Side-chain edits in a minibinder against a helix-turn-helix transcriptional regulator

The target is a helix-turn-helix transcriptional regulator from Arcobacteraceae, possibly a single domain of the full protein. The site considered here is mostly helical, with contributions from loops and a strand, and includes lysine, arginine, tyrosine and small polar side chains.

Target sequence: MTSTLNDKKETPKYMRATQLVKHLGIGKSTLYYYIKENKIPKGKKISERVVVFEVAEVEKALFGEELSNG

Starting sequence of the 88-residue minibinder: SRRRRAYRRFLRLRRRLRRYARRHGASHLLPRIDRIRDFFEEGKAGSPEALAWQQAVFDELMELEDDPSEEAVRMHEELLDIVEEANQ

Backbone model:
């Protein structure tokens, strides 16, 4: 058995809410509150029951400090 | 008054929350949902303690499904609106 195959993980471009909140270190209620307050963009609905979030856009909304278009 | 109206709105929401919890086999949450009423009655709606309490309740409610149902999300949004109304 290999000791470790690969400890480096690339962040997926898209995540569902459960994975996203784990990635961000927040709760689902906080995520949806931030969406209501326009602090995080809505997820993209890709089917009737599946919503995905673009991780880079969520991180930019929460942690991006400056607009890059200067 | 806005506080009186917010409290009555919360009482209606509480019925929905309790029904939702029972439908999903989460009856252990019923006393915790009821404590949110206590915060309103104590004039503490919107305090850090009250917000943390209601957040924990909704985190558990939303974990009942991988993607929270539209109903759970709307109930959380309504509670936040009720708390805002109570504090205007």
């Amino acid at each position: 058995m290999t000791s470790t195959l690969n400890d480096k993980k690339e962040t997926p471009k898209y995540m569902r809410a459960t994975q996203l909140v784990k990635h961000l270190g927040i709760g689902k209620s906080t995520l949806y509150y931030y969406i209501k307050e326009n602090k995080i963009p809505k997820g993209k609905k890709i089917s009737e029951r599946v919503v995905v979030f673009e991780v880079a856009e969520v991180e930019k909304a929460l942690f991006g400090e400056e607009l890059s278009n200067g | 008054s806005r506080r009186r109206r917010a409290y009555r709105r919360f009482l209606r929401l509480r019925r929905r929350l309790r029904r939702y919890a029972r439908r999903h086999g989460a009856s252990h949450l019923l006393p915790r949902i009821d404590r949110i009423r206590d915060f309103f009655e104590e004039g503490k709606a919107g305090s850090p303690e009250a917000l943390a309490w209601q957040q924990a309740v909704f985190d558990e409610l939303m974990e009942l499904e991988d993607d929270p149902s539209e109903e759970a999300v709307r109930m959380h949004e309504e509670l936040l609106d009720i708390v805002e109304e109570a504090n205007q």

Every structure and binding outcome described here comes from computational prediction rather than measurement. Each trial makes one edit to the best design so far, called the parent sequence, and is judged against it.

Trial 1 makes Q55N in helix 3 of the binder. The starting design has no reliable placement on the target, so no contacts can be assigned to Gln55. Under Q55N, the interface is predicted to become neither stronger nor weaker. The placement remains uncertain with the shorter amide, and the edit is not kept.

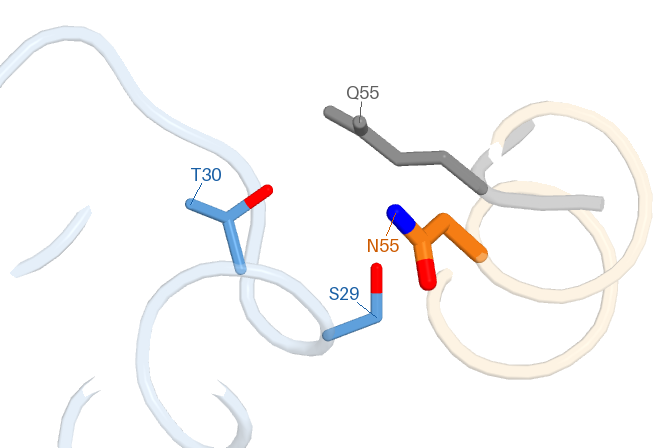
Q55N, with the old side chain in gray, the new one in orange, and target Ser29 and Thr30 in blue. Each close-up shows one of several predicted models, with close polar atoms joined by dashes; the description keeps to bonds found in a majority of the models.

Trial 2 makes E77Y in helix 4, where the contacts of Glu77 are likewise unknown. Per the model, E77Y probably boosts affinity for the target. Tyr77 hydrogen-bonds to the backbone of target Tyr32 and lies against target Tyr32 and Lys36. Its ring plausibly offers the aromatic side chain and the lysine's hydrocarbon stem a surface that glutamate lacks. The edit joins the parent sequence.

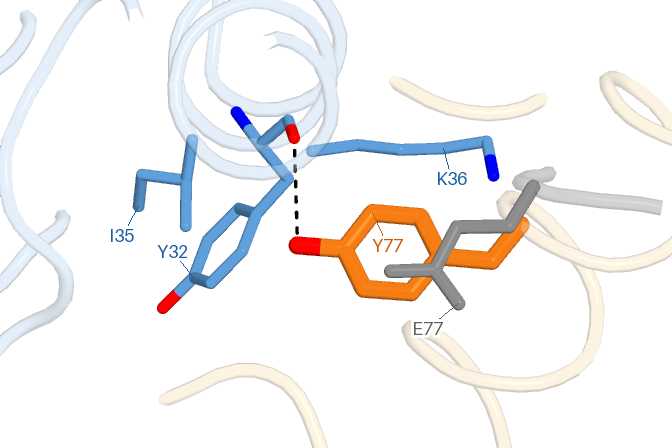
E77Y with target Tyr32, Ile35 and Lys36.

Trial 3 makes E70W in helix 4, replacing a glutamate that forms a salt bridge with target Lys45. With E70W applied, predicted binding is greatly reduced. The binder no longer docks convincingly. Tryptophan cannot pair with the lysine's charge, and its bulk may also be hard to accommodate.

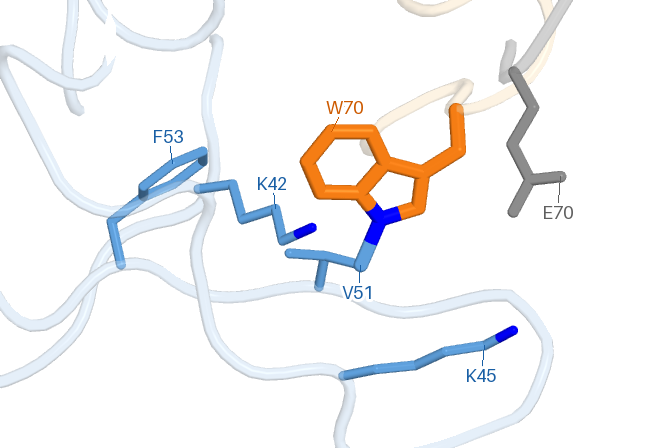
E70W with target Lys42, Lys45, Val51 and Phe53.

Trial 4 makes M62S in helix 3. Met62 rests against target Lys28, Ser29 and Tyr32, and its backbone hydrogen-bonds to Lys28. Variant M62S is predicted to be strongly affinity-lowering. No dependable complex emerges, probably because serine is too short and polar to fill the space among these residues.

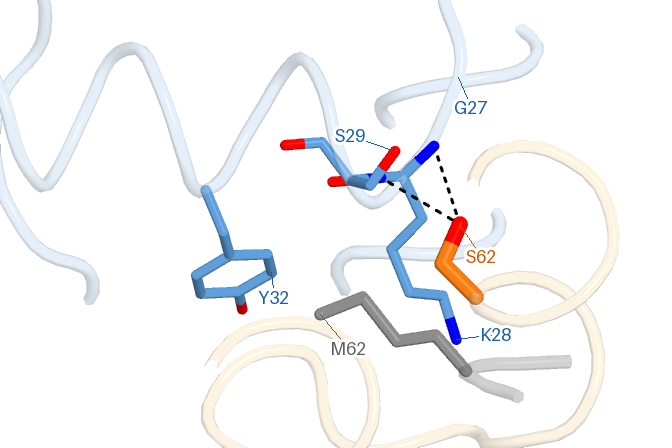
M62S with target Gly27, Lys28, Ser29 and Tyr32.

Trial 5 makes Y77Q, replacing the tyrosine that touches target Tyr32 and Lys36 and bonds to the Tyr32 backbone. Under Y77Q, the interface is expected to become weaker. The binder's position becomes uncertain again. Glutamine can donate a hydrogen bond, so the result suggests that this ability alone cannot stand in for the ring.

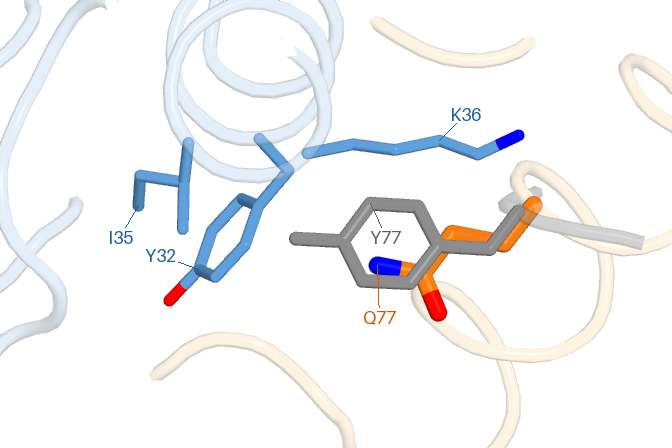
Y77Q with target Tyr32, Ile35 and Lys36.

Trial 6 makes M62I, at the methionine lying among target Lys28, Ser29 and Tyr32. Per the model, M62I probably lowers affinity. The new contacts cannot be read with confidence, but the loss is smaller than with serine. Nonpolar character therefore seems helpful, although the branched isoleucine may lack methionine's reach and flexibility.

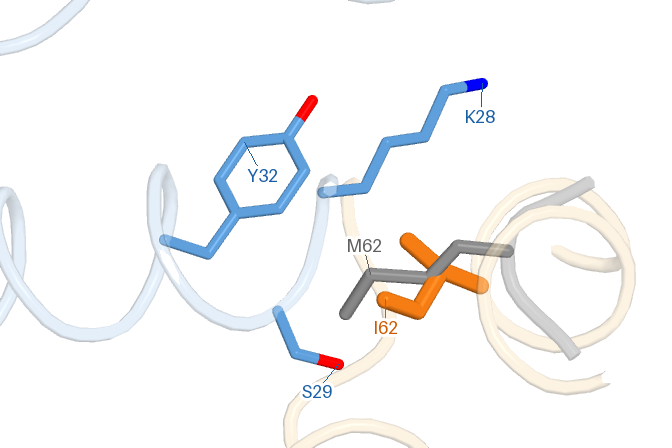
M62I with target Lys28, Ser29 and Tyr32.

Trial 7 makes Y77W, enlarging the ring that meets target Tyr32 and Lys36. With Y77W applied, modelled binding is roughly maintained. Trp77 keeps the hydrogen bond to the Tyr32 backbone and the contact with Lys36, though it no longer packs against Tyr32. Another large aromatic with a hydrogen-bond donor apparently serves about as well. The parent sequence retains Tyr77.

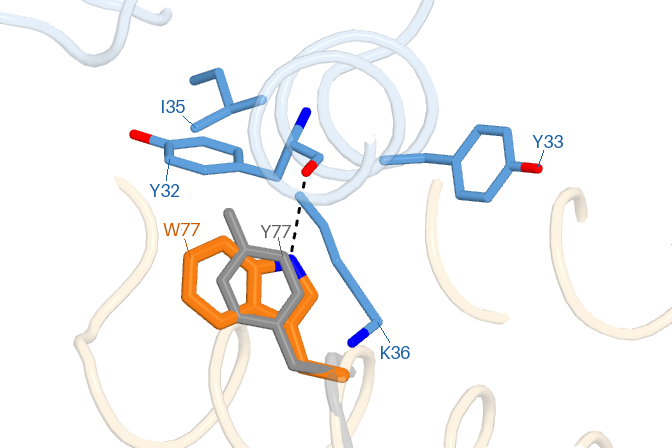
Y77W with target Tyr32, Tyr33, Ile35 and Lys36.

Trial 8 makes E63D in helix 3, where Glu63 lies alongside target Lys28 and forms a salt bridge with it. Variant E63D is computed to be strongly affinity-enhancing. Asp63 makes the same contacts, so these do not explain the gain. One possibility is that the shorter side chain gives up less freedom when it pairs with the lysine. The parent sequence now carries E63D+E77Y.

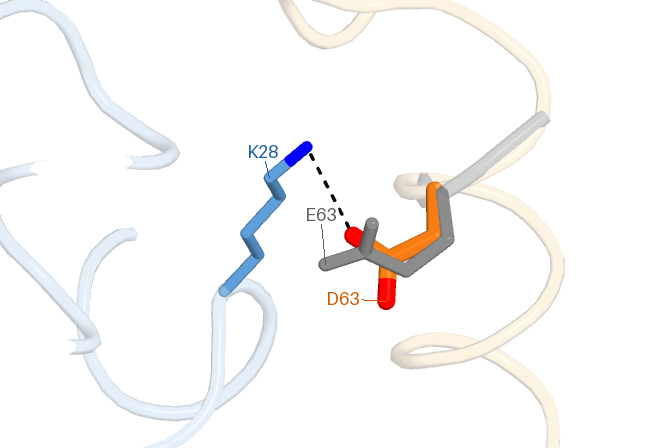
E63D with target Lys28.

Trial 9 makes P68I in the loop between helices 3 and 4, where Pro68 sits against target Lys28 and Tyr32. Under P68I, the interface is predicted to become much weaker. Ile68 only grazes target Ala17 and Tyr32. Binder Asp67 gains contact with target Arg16, but binder Met62 parts from target Tyr32, Glu70 loses its salt bridge to target Lys45, and His76 loses its hydrogen bond to the target Ser29 backbone. These scattered losses suggest that the rigid proline shapes the loop and positions both flanking helices.

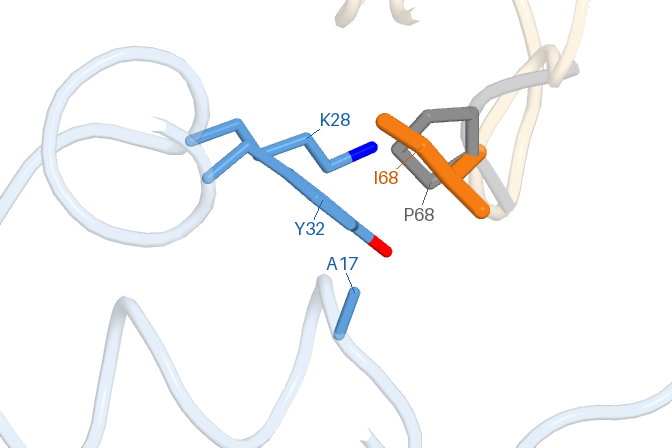
P68I with target Ala17, Lys28 and Tyr32.

Trial 10 makes Y77H, putting a smaller ring where tyrosine meets target Tyr32 and Lys36. Per the model, Y77H probably lowers affinity sharply. His77 keeps the bond to the Tyr32 backbone and the Lys36 contact but loses the packing against Tyr32. Tryptophan does the same without penalty, so that loss is not a sufficient explanation. Histidine's smaller, more polar surface may matter, as may the accompanying loss of the bond from binder His76 to target Ser29.

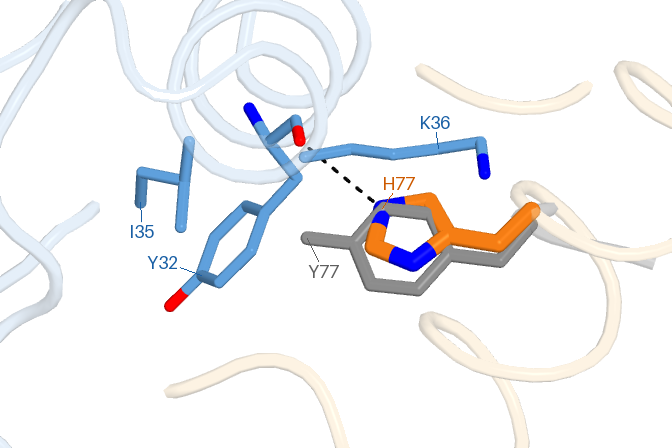
Y77H with target Tyr32, Ile35 and Lys36.

Trial 11 makes Y77M, exchanging the same tyrosine, with its bond to the target backbone, for a flexible nonpolar chain. With Y77M applied, binding is expected to be reduced. Met77 touches target Tyr32 and Lys36 but makes no hydrogen bond. Binder Asp67 gains packing with target Arg16 and hydrogen bonds with target Thr18, while binder Asp59 loses contact with target Gly27 and His76 loses its bond to target Ser29. Methionine costs less than histidine, which hints that nonpolar surface matters more here than the hydrogen bond.

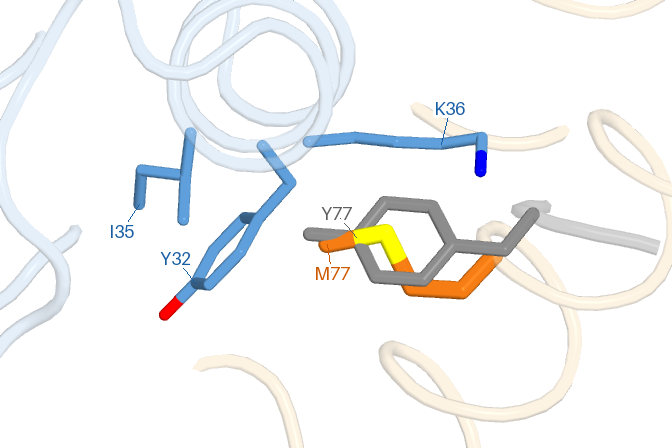
Y77M with target Tyr32, Ile35 and Lys36.

Trial 12 makes M62D, placing a charge where methionine contacts target Lys28, Ser29 and Tyr32. Variant M62D is predicted to be strongly affinity-lowering. The model finds no trustworthy bound arrangement. Despite the nearby lysine, this position seems to call for a long nonpolar side chain, in agreement with the serine and isoleucine results.

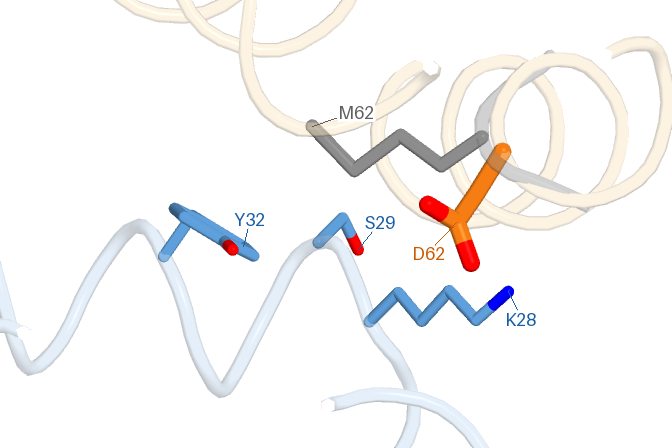
M62D laid onto the parent's pose, with target Lys28, Ser29 and Tyr32.

Trial 13 makes D67W in the binder loop, where Asp67 forms a salt bridge with target Arg16. Under D67W, the computed interface becomes much weaker. The variant cannot be placed reliably. Removing the charge pair is a likely cause, and the large ring may also crowd the loop.

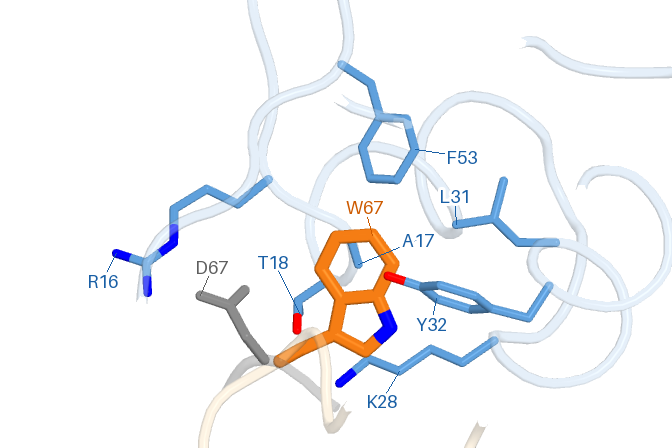
D67W laid onto the parent's pose, with target residues including Arg16, Ala17 and Thr18.

Trial 14 makes H76T in helix 4. His76 leans on target Ser29 and hydrogen-bonds to its backbone. Per the model, H76T probably lowers affinity by a wide margin. The binding mode is left undefined. Threonine may be too short to reach that backbone, and its branching is generally less favorable in a helix.

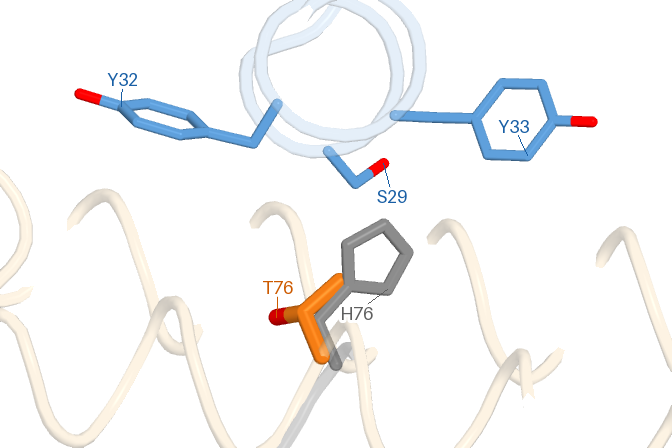
H76T with target Ser29, Tyr32 and Tyr33.

Trial 15 makes D66H in the binder loop, where the backbone of Asp66 hydrogen-bonds to target Thr18 and Lys28. With D66H applied, predicted binding is greatly reduced. No well-defined complex remains. Histidine has the same backbone atoms, so the original contacts do not directly explain the result. Aspartate may stabilize the loop's shape or complement the site's positive charge.

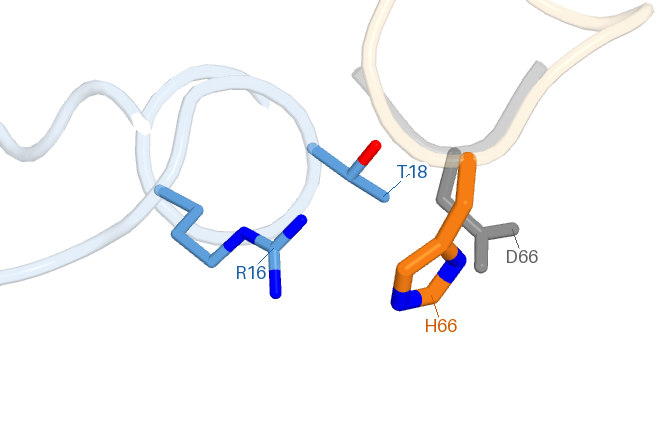
D66H laid onto the parent's pose, with target Arg16 and Thr18.

Trial 16 makes Q55F in helix 3. In the current parent sequence, Gln55 hydrogen-bonds to target Thr30 and, through its backbone, to target Ser29. Variant Q55F is modelled as strongly affinity-enhancing. Phe55 keeps the backbone bond and trades the side-chain bond for packing across target Ser29, Thr30 and Tyr33. Binder Asp67 gains packing with target Arg16 and hydrogen bonds to the backbone and side chain of target Thr18. Meanwhile, binder Asp59 loses contact with target Gly27, and Met62 loses its backbone bond to target Lys28. The ring probably covers this patch more fully than an amide can, although asparagine is tested only in a different parent sequence. The edit is kept.

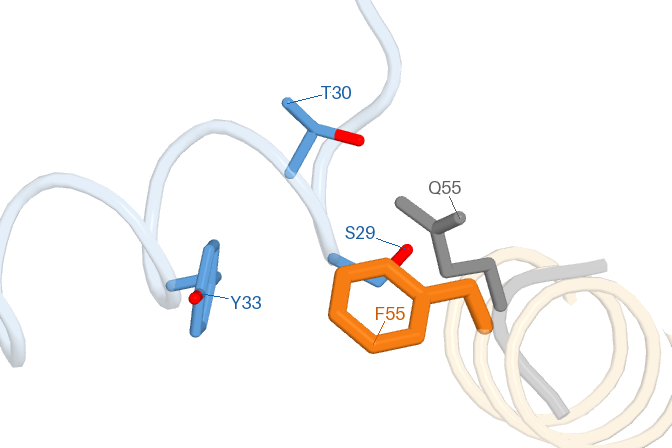
Q55F with target Ser29, Thr30 and Tyr33.

The best design overall is Q55F+E63D+E77Y. It is predicted to bind far better than the starting design, and its interface is modelled with confidence.

Final sequence: SRRRRAYRRFLRLRRRLRRYARRHGASHLLPRIDRIRDFFEEGKAGSPEALAWQFAVFDELMDLEDDPSEEAVRMHYELLDIVEEANQ

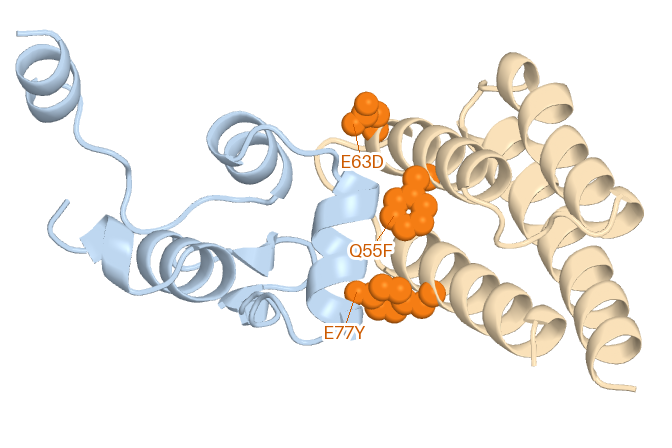
The final complex, with the target in pale blue, the binder in pale orange and the side chains that differ from the start as orange spheres.

The predictions favor a binder that covers the target helix from Lys28 to Lys36 with large, mostly nonpolar side chains. On the binder, this means phenylalanine at position 55, methionine at 62, and a large aromatic with a hydrogen-bond donor, tyrosine or tryptophan, at 77. His76 adds a hydrogen bond to the target Ser29 backbone, and Pro68 fits the loop against target Ala17, Lys28 and Tyr32.

Around these residues, the predictions favor acidic groups: Asp63, in preference to glutamate, for target Lys28, Asp67 for target Arg16, Glu70 for target Lys45, and Asp66 in the loop. The final model also has binder Asp59 bonding to target Lys28 and Ser29, Val73 against target Tyr32, Leu80 against target Tyr33 and Lys36, and Asp81 paired with target Lys36, though no trial tests these positions. The predictions argue against short or branched residues at binder position 62, smaller or nonaromatic ones at 77, tryptophan in place of the acids at 67 and 70, histidine at 66, isoleucine at 68 and threonine at 76.